# Nanobody variants against a rhodanese-related sulfurtransferase

The target is a rhodanese-related sulfurtransferase from Mucilaginibacter.

Target sequence: MSLLTELLLSPGTVVVDVRSPEEFNSGHAEASINIPLNELNTRLEELKQMKNIILCCASGMRSQMASQLLKQYGIDCCDGGSWVTIKNYSMN

Starting nanobody, numbered sequentially rather than by an antibody scheme: QLQLVESGGGLVQAGGSMRLSCAASGSISGDVMGWHRQAPGKQRELVAAIGIGYNSFDDSVKGRFTISRDNTKNTVYLQMNSLKVEDTAVYYCARLDMASLEADYWGQGTQVTVSS

Computed backbone of the complex, before any changes:
Amino acid sequence: MSLLTELLLSPGTVVVDVRSPEEFNSGHAEASINIPLNELNTRLEELKQMKNIILCCASGMRSQMASQLLKQYGIDCCDGGSWVTIKNYSMN
Amino acid sequence: QLQLVESGGGLVQAGGSMRLSCAASGSISGDVMGWHRQAPGKQRELVAAIGIGYNSFDDSVKGRFTISRDNTKNTVYLQMNSLKVEDTAVYYCARLDMASLEADYWGQGTQVTVSS
């Protein structure tokens, strides 16, 4: 079992999908929430209340950006890459 | 209307380096900018992007490519090192929507050819 899979099973873990709302509505990992990349800096107080943040997007490029942004604000997070990968781990 | 002009492409041997430039007709200081490439018979793919305080790379180029910008010159740079034959493509500069990474402005492209 990978570290990512273990985090997904941990109580209080939040999967944050940073894709556009249209992309999210077309399909997303179960129980994930949508905070588009361009809205992260306006929702920092909400994000700071989360215990474990796993970021995801389509190809992994936006989750890389999101990770760098959140870490600049002192928010610990994990770059989870593609939402499809996250969904597949949850199905195992 | 923003115009983007790429330059710096050409022929390079595998293992070599090349620097691409993208000159914008106006300010790009607040924008997310990216470099896409399209190899023959393949879809155009985003390989590098730069925003305010962050950048990102496709896995195929991580560690070999870097991206930077000079806002005083309205120019974005792609430094490509350790080039491989599979990096051969037309490279396009684009301005990207931050949420989707879809481009709303494209350059005309510059050819990069990596020979073995």

All structures and outcomes here are computed predictions, not measurements, and real binding may differ.

## Y54V/A99E

The first variant alters two binder loops. In CDR2, Y54 rests against target M65 and Q68, while in CDR3, A99 touches target S20 and hydrogen-bonds through its backbone to R62. The pair is predicted to boost binding and becomes the baseline.

V54 keeps both contacts and adds target L69, E99 adds target N38, and binder L101 now reaches target M61. Valine may suit the nonpolar helix surface, and glutamate offers more reach than alanine, but neither mutation can be credited alone.

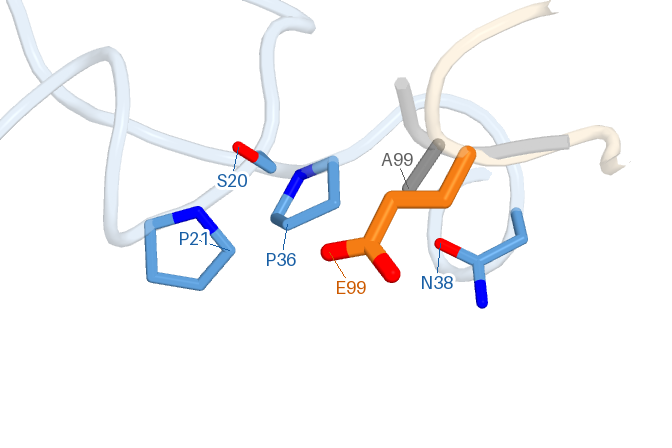
A99E is shown with the old side chain in gray, the new one in orange, and target S20, P21, P36 and N38 in blue. Dashes in these pictures mark polar contacts in a single prediction; some don't hold up in repeat predictions, and the text doesn't count them.

## V54W

Tryptophan replaces binder V54, which lies against target M65, Q68 and L69. By the model, this variant is far less likely to bind, so valine stays. No reliable arrangement of the complex emerges. Since tyrosine fits here in the starting design, the difficulty may be the still larger double ring.

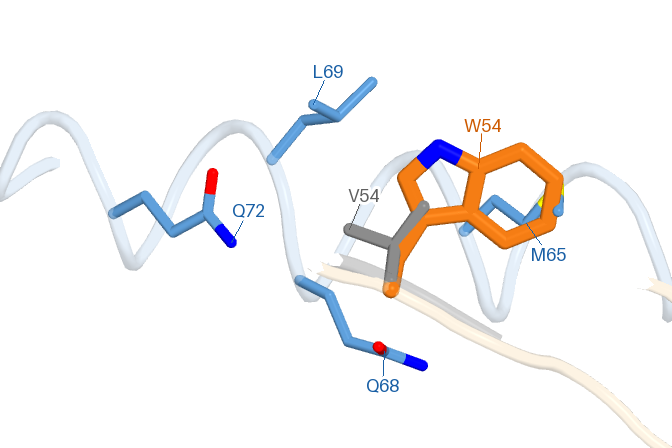
V54W is overlaid on the baseline pose beside target M65, Q68, L69 and Q72.

## F57Q/E99A

Binder F57, in CDR2, makes a backbone hydrogen bond to target Q64, and binder E99 contacts target S20, N38 and R62. Changing them to glutamine and alanine gives a variant that is far inferior by the score and is dropped. Its placement on the target is uncertain. A99 is compatible with the starting complex, which casts suspicion on the loss of phenylalanine, although the two effects are not separated.

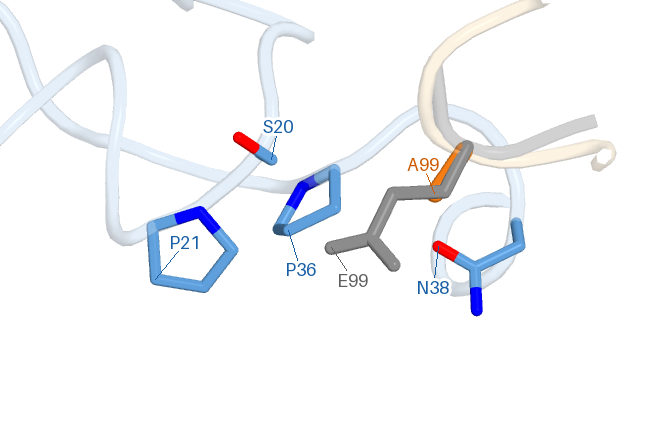
E99A appears with target S20, P21, P36 and N38.

## L101D

Aspartate takes the place of CDR3 residue L101, which nestles against target M61, R62 and M65. The mutation is predicted to diminish binding greatly, and leucine is kept. The model finds no convincing complex. Although aspartate could in principle pair with R62, burying a charge beside two methionines probably costs more than that pairing returns.

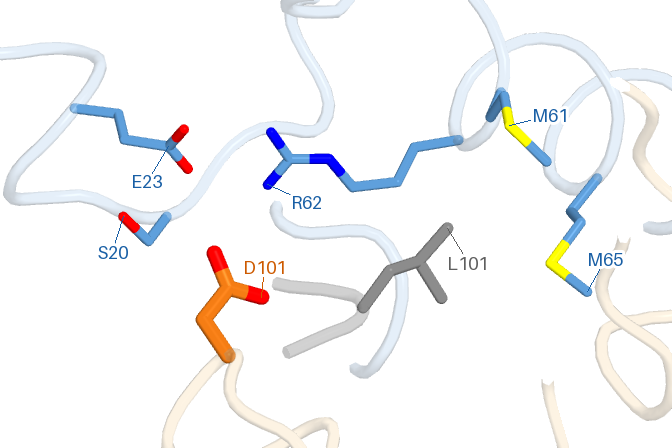
L101D is superimposed on the baseline pose near target S20, E23, M61, R62 and M65.

## S56A

In CDR2, S56 sits against target M61, Q64 and M65, forming hydrogen bonds to Q64 and the backbone of M61. Alanine removes its hydroxyl group. The variant is more likely to bind, by the model, and S56A is carried forward.

A56 loses both hydrogen bonds but touches the same target residues. A plausible reading is that this methionine-lined site prefers a methyl group, because the serine's bonds do not repay the cost of stripping water from its hydroxyl.

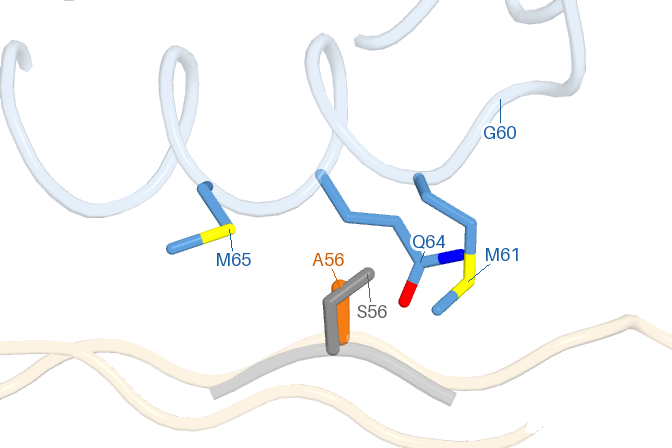
S56A is drawn among target G60, M61, Q64 and M65.

## N55L

The neighboring binder residue, N55, hydrogen-bonds through its backbone to target Q68. With leucine here, the design is inferior by the score, and the baseline stands. L55 retains the bond, so the contacts do not explain the decline.

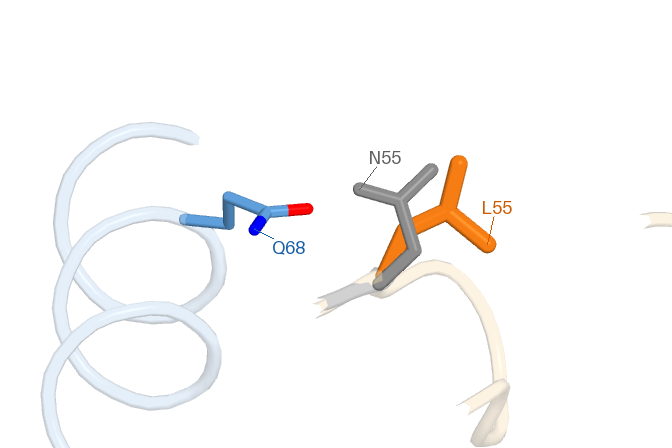
N55L is shown next to target Q68.

## F57R

Binder F57, the backbone partner of target Q64, now changes alone, to arginine. The model rates binding as much less likely, and the mutation is set aside. The nanobody has no dependable position on the target. Arginine could make the same backbone bond, so the phenyl ring may matter for supporting the binder's local structure, an idea that also fits F57Q/E99A.

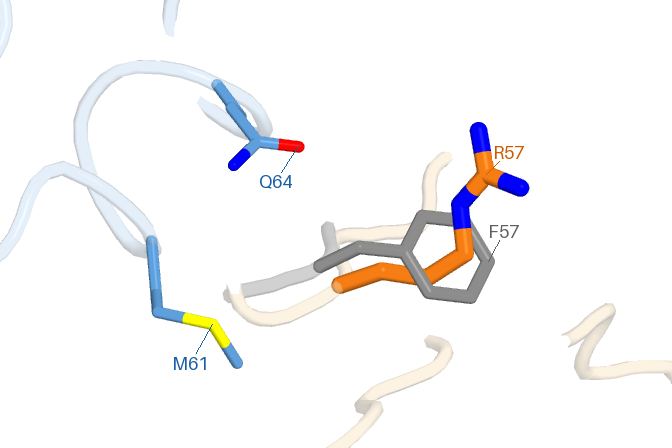
F57R appears beside target M61 and Q64.

## A56V

Valine adds two methyl groups to binder A56, which contacts target M61, Q64 and M65. This small addition is predicted to diminish binding sharply, so alanine remains. With no trustworthy complex to inspect, crowding is the likely explanation: the site accepts serine and alanine but may have no room for a branched side chain.

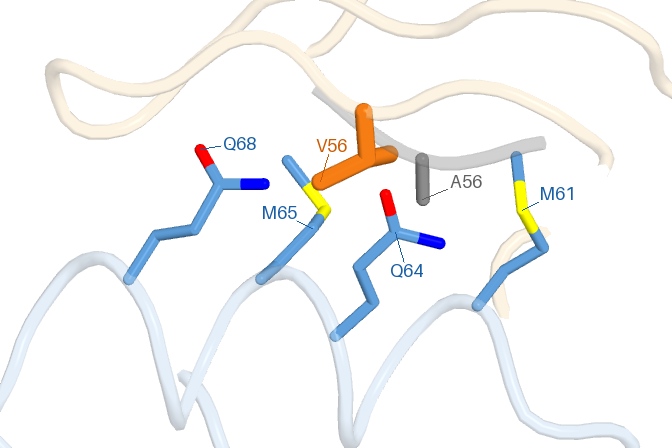
A56V is displayed with target M61, Q64, M65 and Q68.

## G53Y

G53, in CDR2, makes a backbone hydrogen bond to target Q72. Substituting tyrosine leaves the design far inferior by the score, and glycine is retained. The bound geometry is unresolved. Glycine permits backbone angles that other residues resist, so tyrosine may distort the loop or simply lack space.

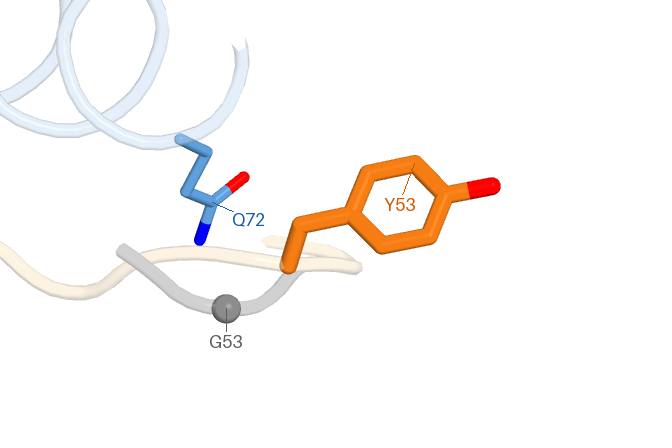
G53Y is drawn alongside target Q72.

## A49D

Aspartate replaces CDR2 residue A49, which only grazes target M61 and M65. By the model, the variant is far less likely to bind, and it is not adopted. The two proteins cannot be placed together with confidence. A larger, charged group is probably hard to accommodate near these methionines, and it may also disturb the nanobody's own packing.

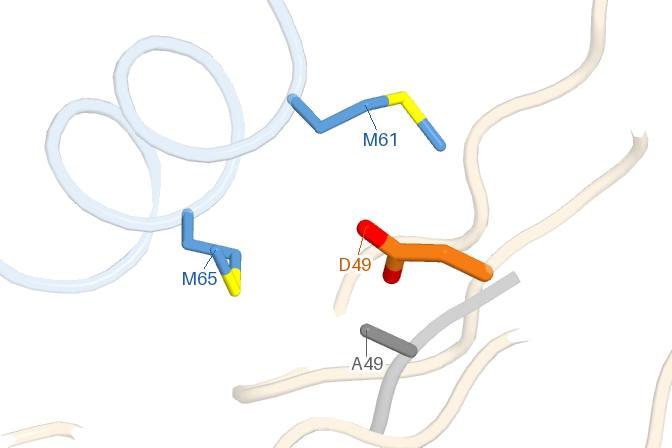
A49D is shown with target M61 and M65.

## G51P/L101F

This variant puts proline at CDR2 residue G51, in marginal contact with target M65, and phenylalanine at binder L101, which meets target M61, R62 and M65. Together they are predicted to diminish binding severely, and neither is kept. No clear binding mode remains. Proline could strain CDR2, or the aromatic ring could crowd the target helix, and either might account for the loss.

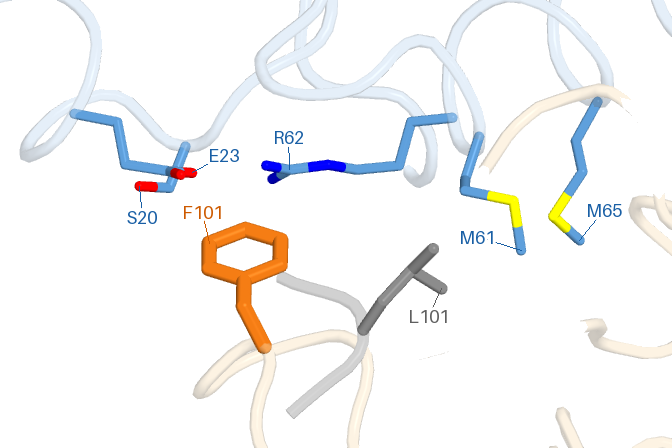
L101F is laid onto the baseline pose with target S20, E23, M61, R62 and M65.

## N55I

Binder N55, with its backbone bond to target Q68, changes this time to isoleucine. The result is inferior by the score, so asparagine stays. As with leucine, the bond survives. The decline with both hydrophobic replacements suggests that asparagine's polarity or backbone preferences help the loop in ways the contacts do not show.

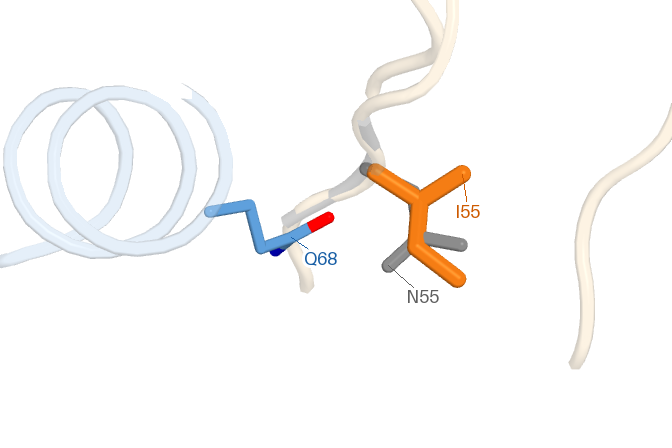
N55I appears near target Q68.

## G51M/V54M

Methionine enters at two CDR2 positions: G51, which brushes target M65, and V54, which in the current baseline leans on target M65 and Q68. The variant is much less likely to bind, by the model, and the baseline is unchanged. The prediction yields no credible interface. As with G51P/L101F, position 51 may need to stay small, but a second mutation again obscures the cause.

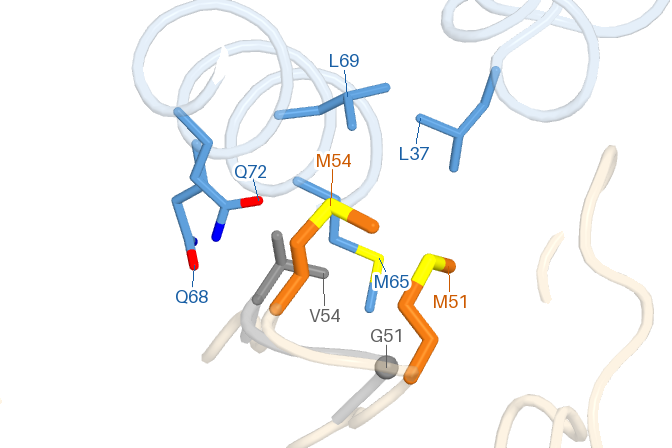
G51M and V54M are drawn with target L37, M65, Q68, L69 and Q72.

## V32I/V54Y

V32, in CDR1, lightly touches target M65 and becomes isoleucine, while binder V54, against target M65 and Q68, reverts to tyrosine. The combination is predicted to diminish binding and is discarded.

I32 still makes little contact with target M65, and Y54 covers target M65, Q68 and L69. The outcome is consistent with a preference for valine at position 54, but I32 may contribute, and the contacts alone offer no explanation.

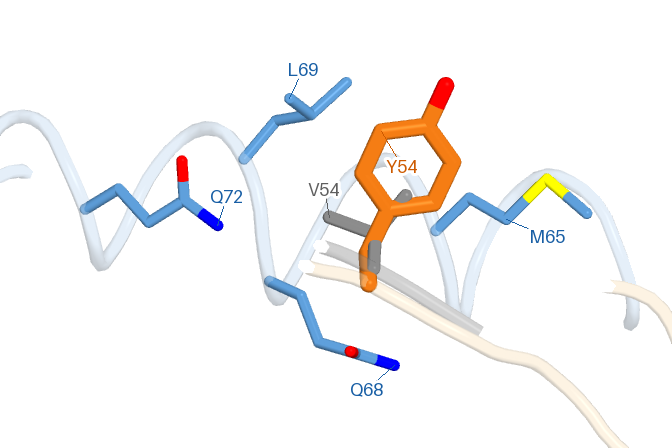
V54Y is displayed beside target M65, Q68, L69 and Q72.

## A56H

Histidine replaces binder A56 where it faces target M61, Q64 and M65. By the score, the variant is far inferior, and alanine is again retained. The model cannot settle on a bound arrangement. Polar histidine and nonpolar valine are both larger than alanine or serine, which points to size as the limit here.

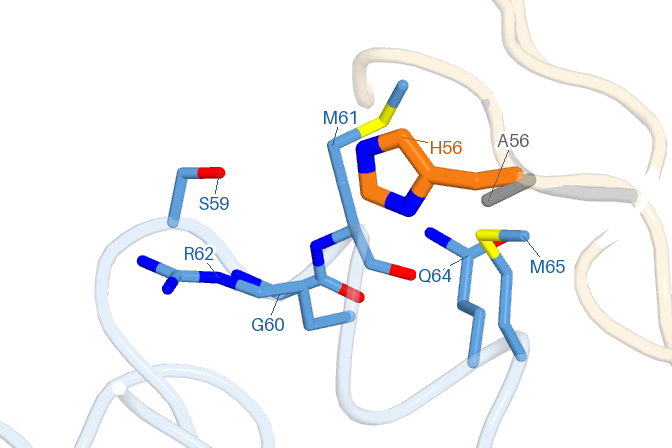
A56H is overlaid on the baseline pose among target S59, G60, M61, R62, Q64 and M65.

## S100M

In CDR3, S100 makes only glancing contact with target R62. Mutating it to methionine is predicted to boost binding, and this variant becomes the baseline.

M100 lies against target E23. The longer, flexible side chain probably reaches surface that serine cannot. Although glutamate is charged at its tip, its methylene groups can offer a nonpolar contact.

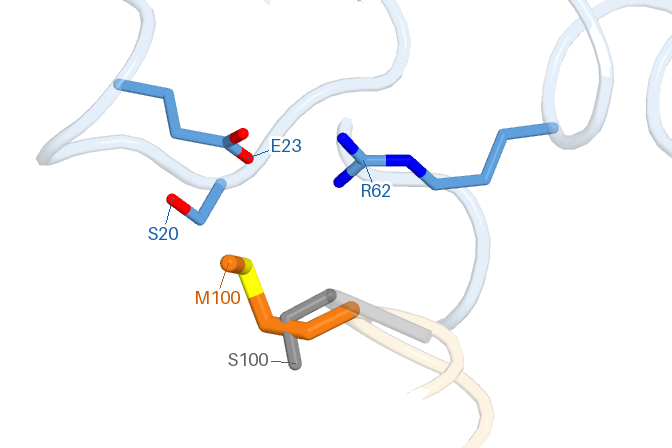
S100M is shown with target S20, E23 and R62.

## V54N

Asparagine replaces binder V54, which in this baseline contacts target M65, Q68 and L69. By the model, binding becomes far less likely, so valine is kept. No well-defined complex is obtained. The two residues are similar in size, suggesting that a polar amide is a poor match for the nonpolar surface of M65 and L69.

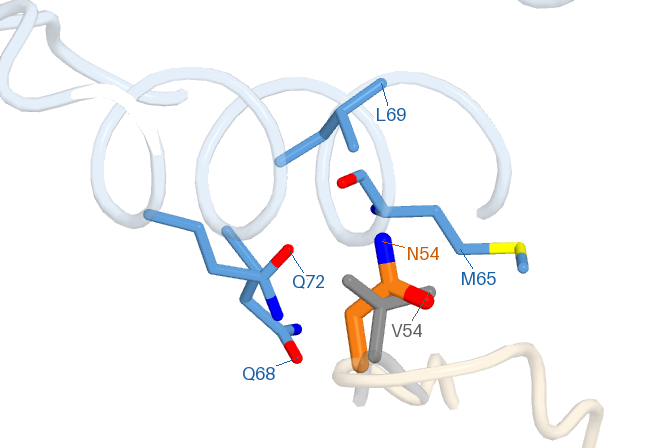
V54N is superimposed on the baseline pose near target M65, Q68, L69 and Q72.

## Y54V/S56A/A99E/S100M

The best design of the series carries these four mutations. It is far superior to the start by the score, although confidence in its predicted interface is only moderate.

Final sequence: QLQLVESGGGLVQAGGSMRLSCAASGSISGDVMGWHRQAPGKQRELVAAIGIGVNAFDDSVKGRFTISRDNTKNTVYLQMNSLKVEDTAVYYCARLDMEMLEADYWGQGTQVTVSS

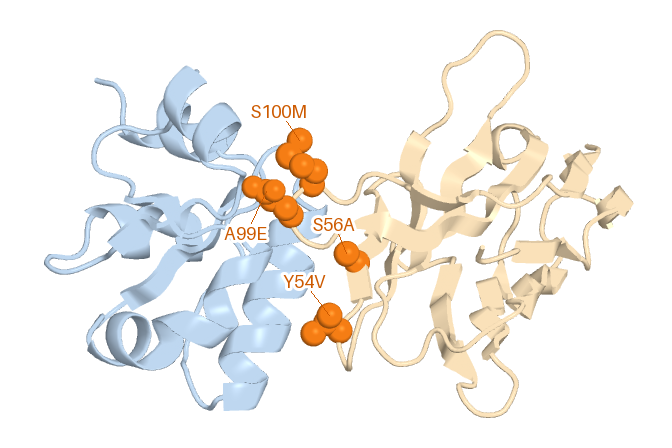
The whole final complex shows the target in pale blue, the binder in pale orange, and side chains that differ from the start as orange spheres.

The predictions favor a binder that sets compact, nonpolar side chains against the target helix bearing M61, M65 and L69. Valine is preferred at binder position 54 and alanine at 56, with L101 against target R62 and M65 and framework L46 against target M61. Backbone hydrogen bonds run alongside, from binder G53, N55 and F57 to target Q72, Q68 and Q64, respectively. The model favors keeping all three residues, even though these bonds do not use their side chains.

CDR3 covers an adjoining, more polar patch, where longer side chains appear useful. Binder M98 meets target L37 and N38, and binder M100 meets target E23. Binder E99 touches target S20 and N38 and keeps its backbone bond to R62, but its individual benefit is unproven, and it lies close to the like charge of target E22.

The predictions disfavor aspartate at binder positions 49 and 101 near the target's methionines, side chains larger than serine at 56, tryptophan or asparagine at 54, and branched hydrophobic residues at 55. They also argue against tyrosine at 53, arginine at 57 and, less certainly, replacing G51. Along this helix, a close nonpolar fit appears to count for more than added bulk or side-chain hydrogen bonds.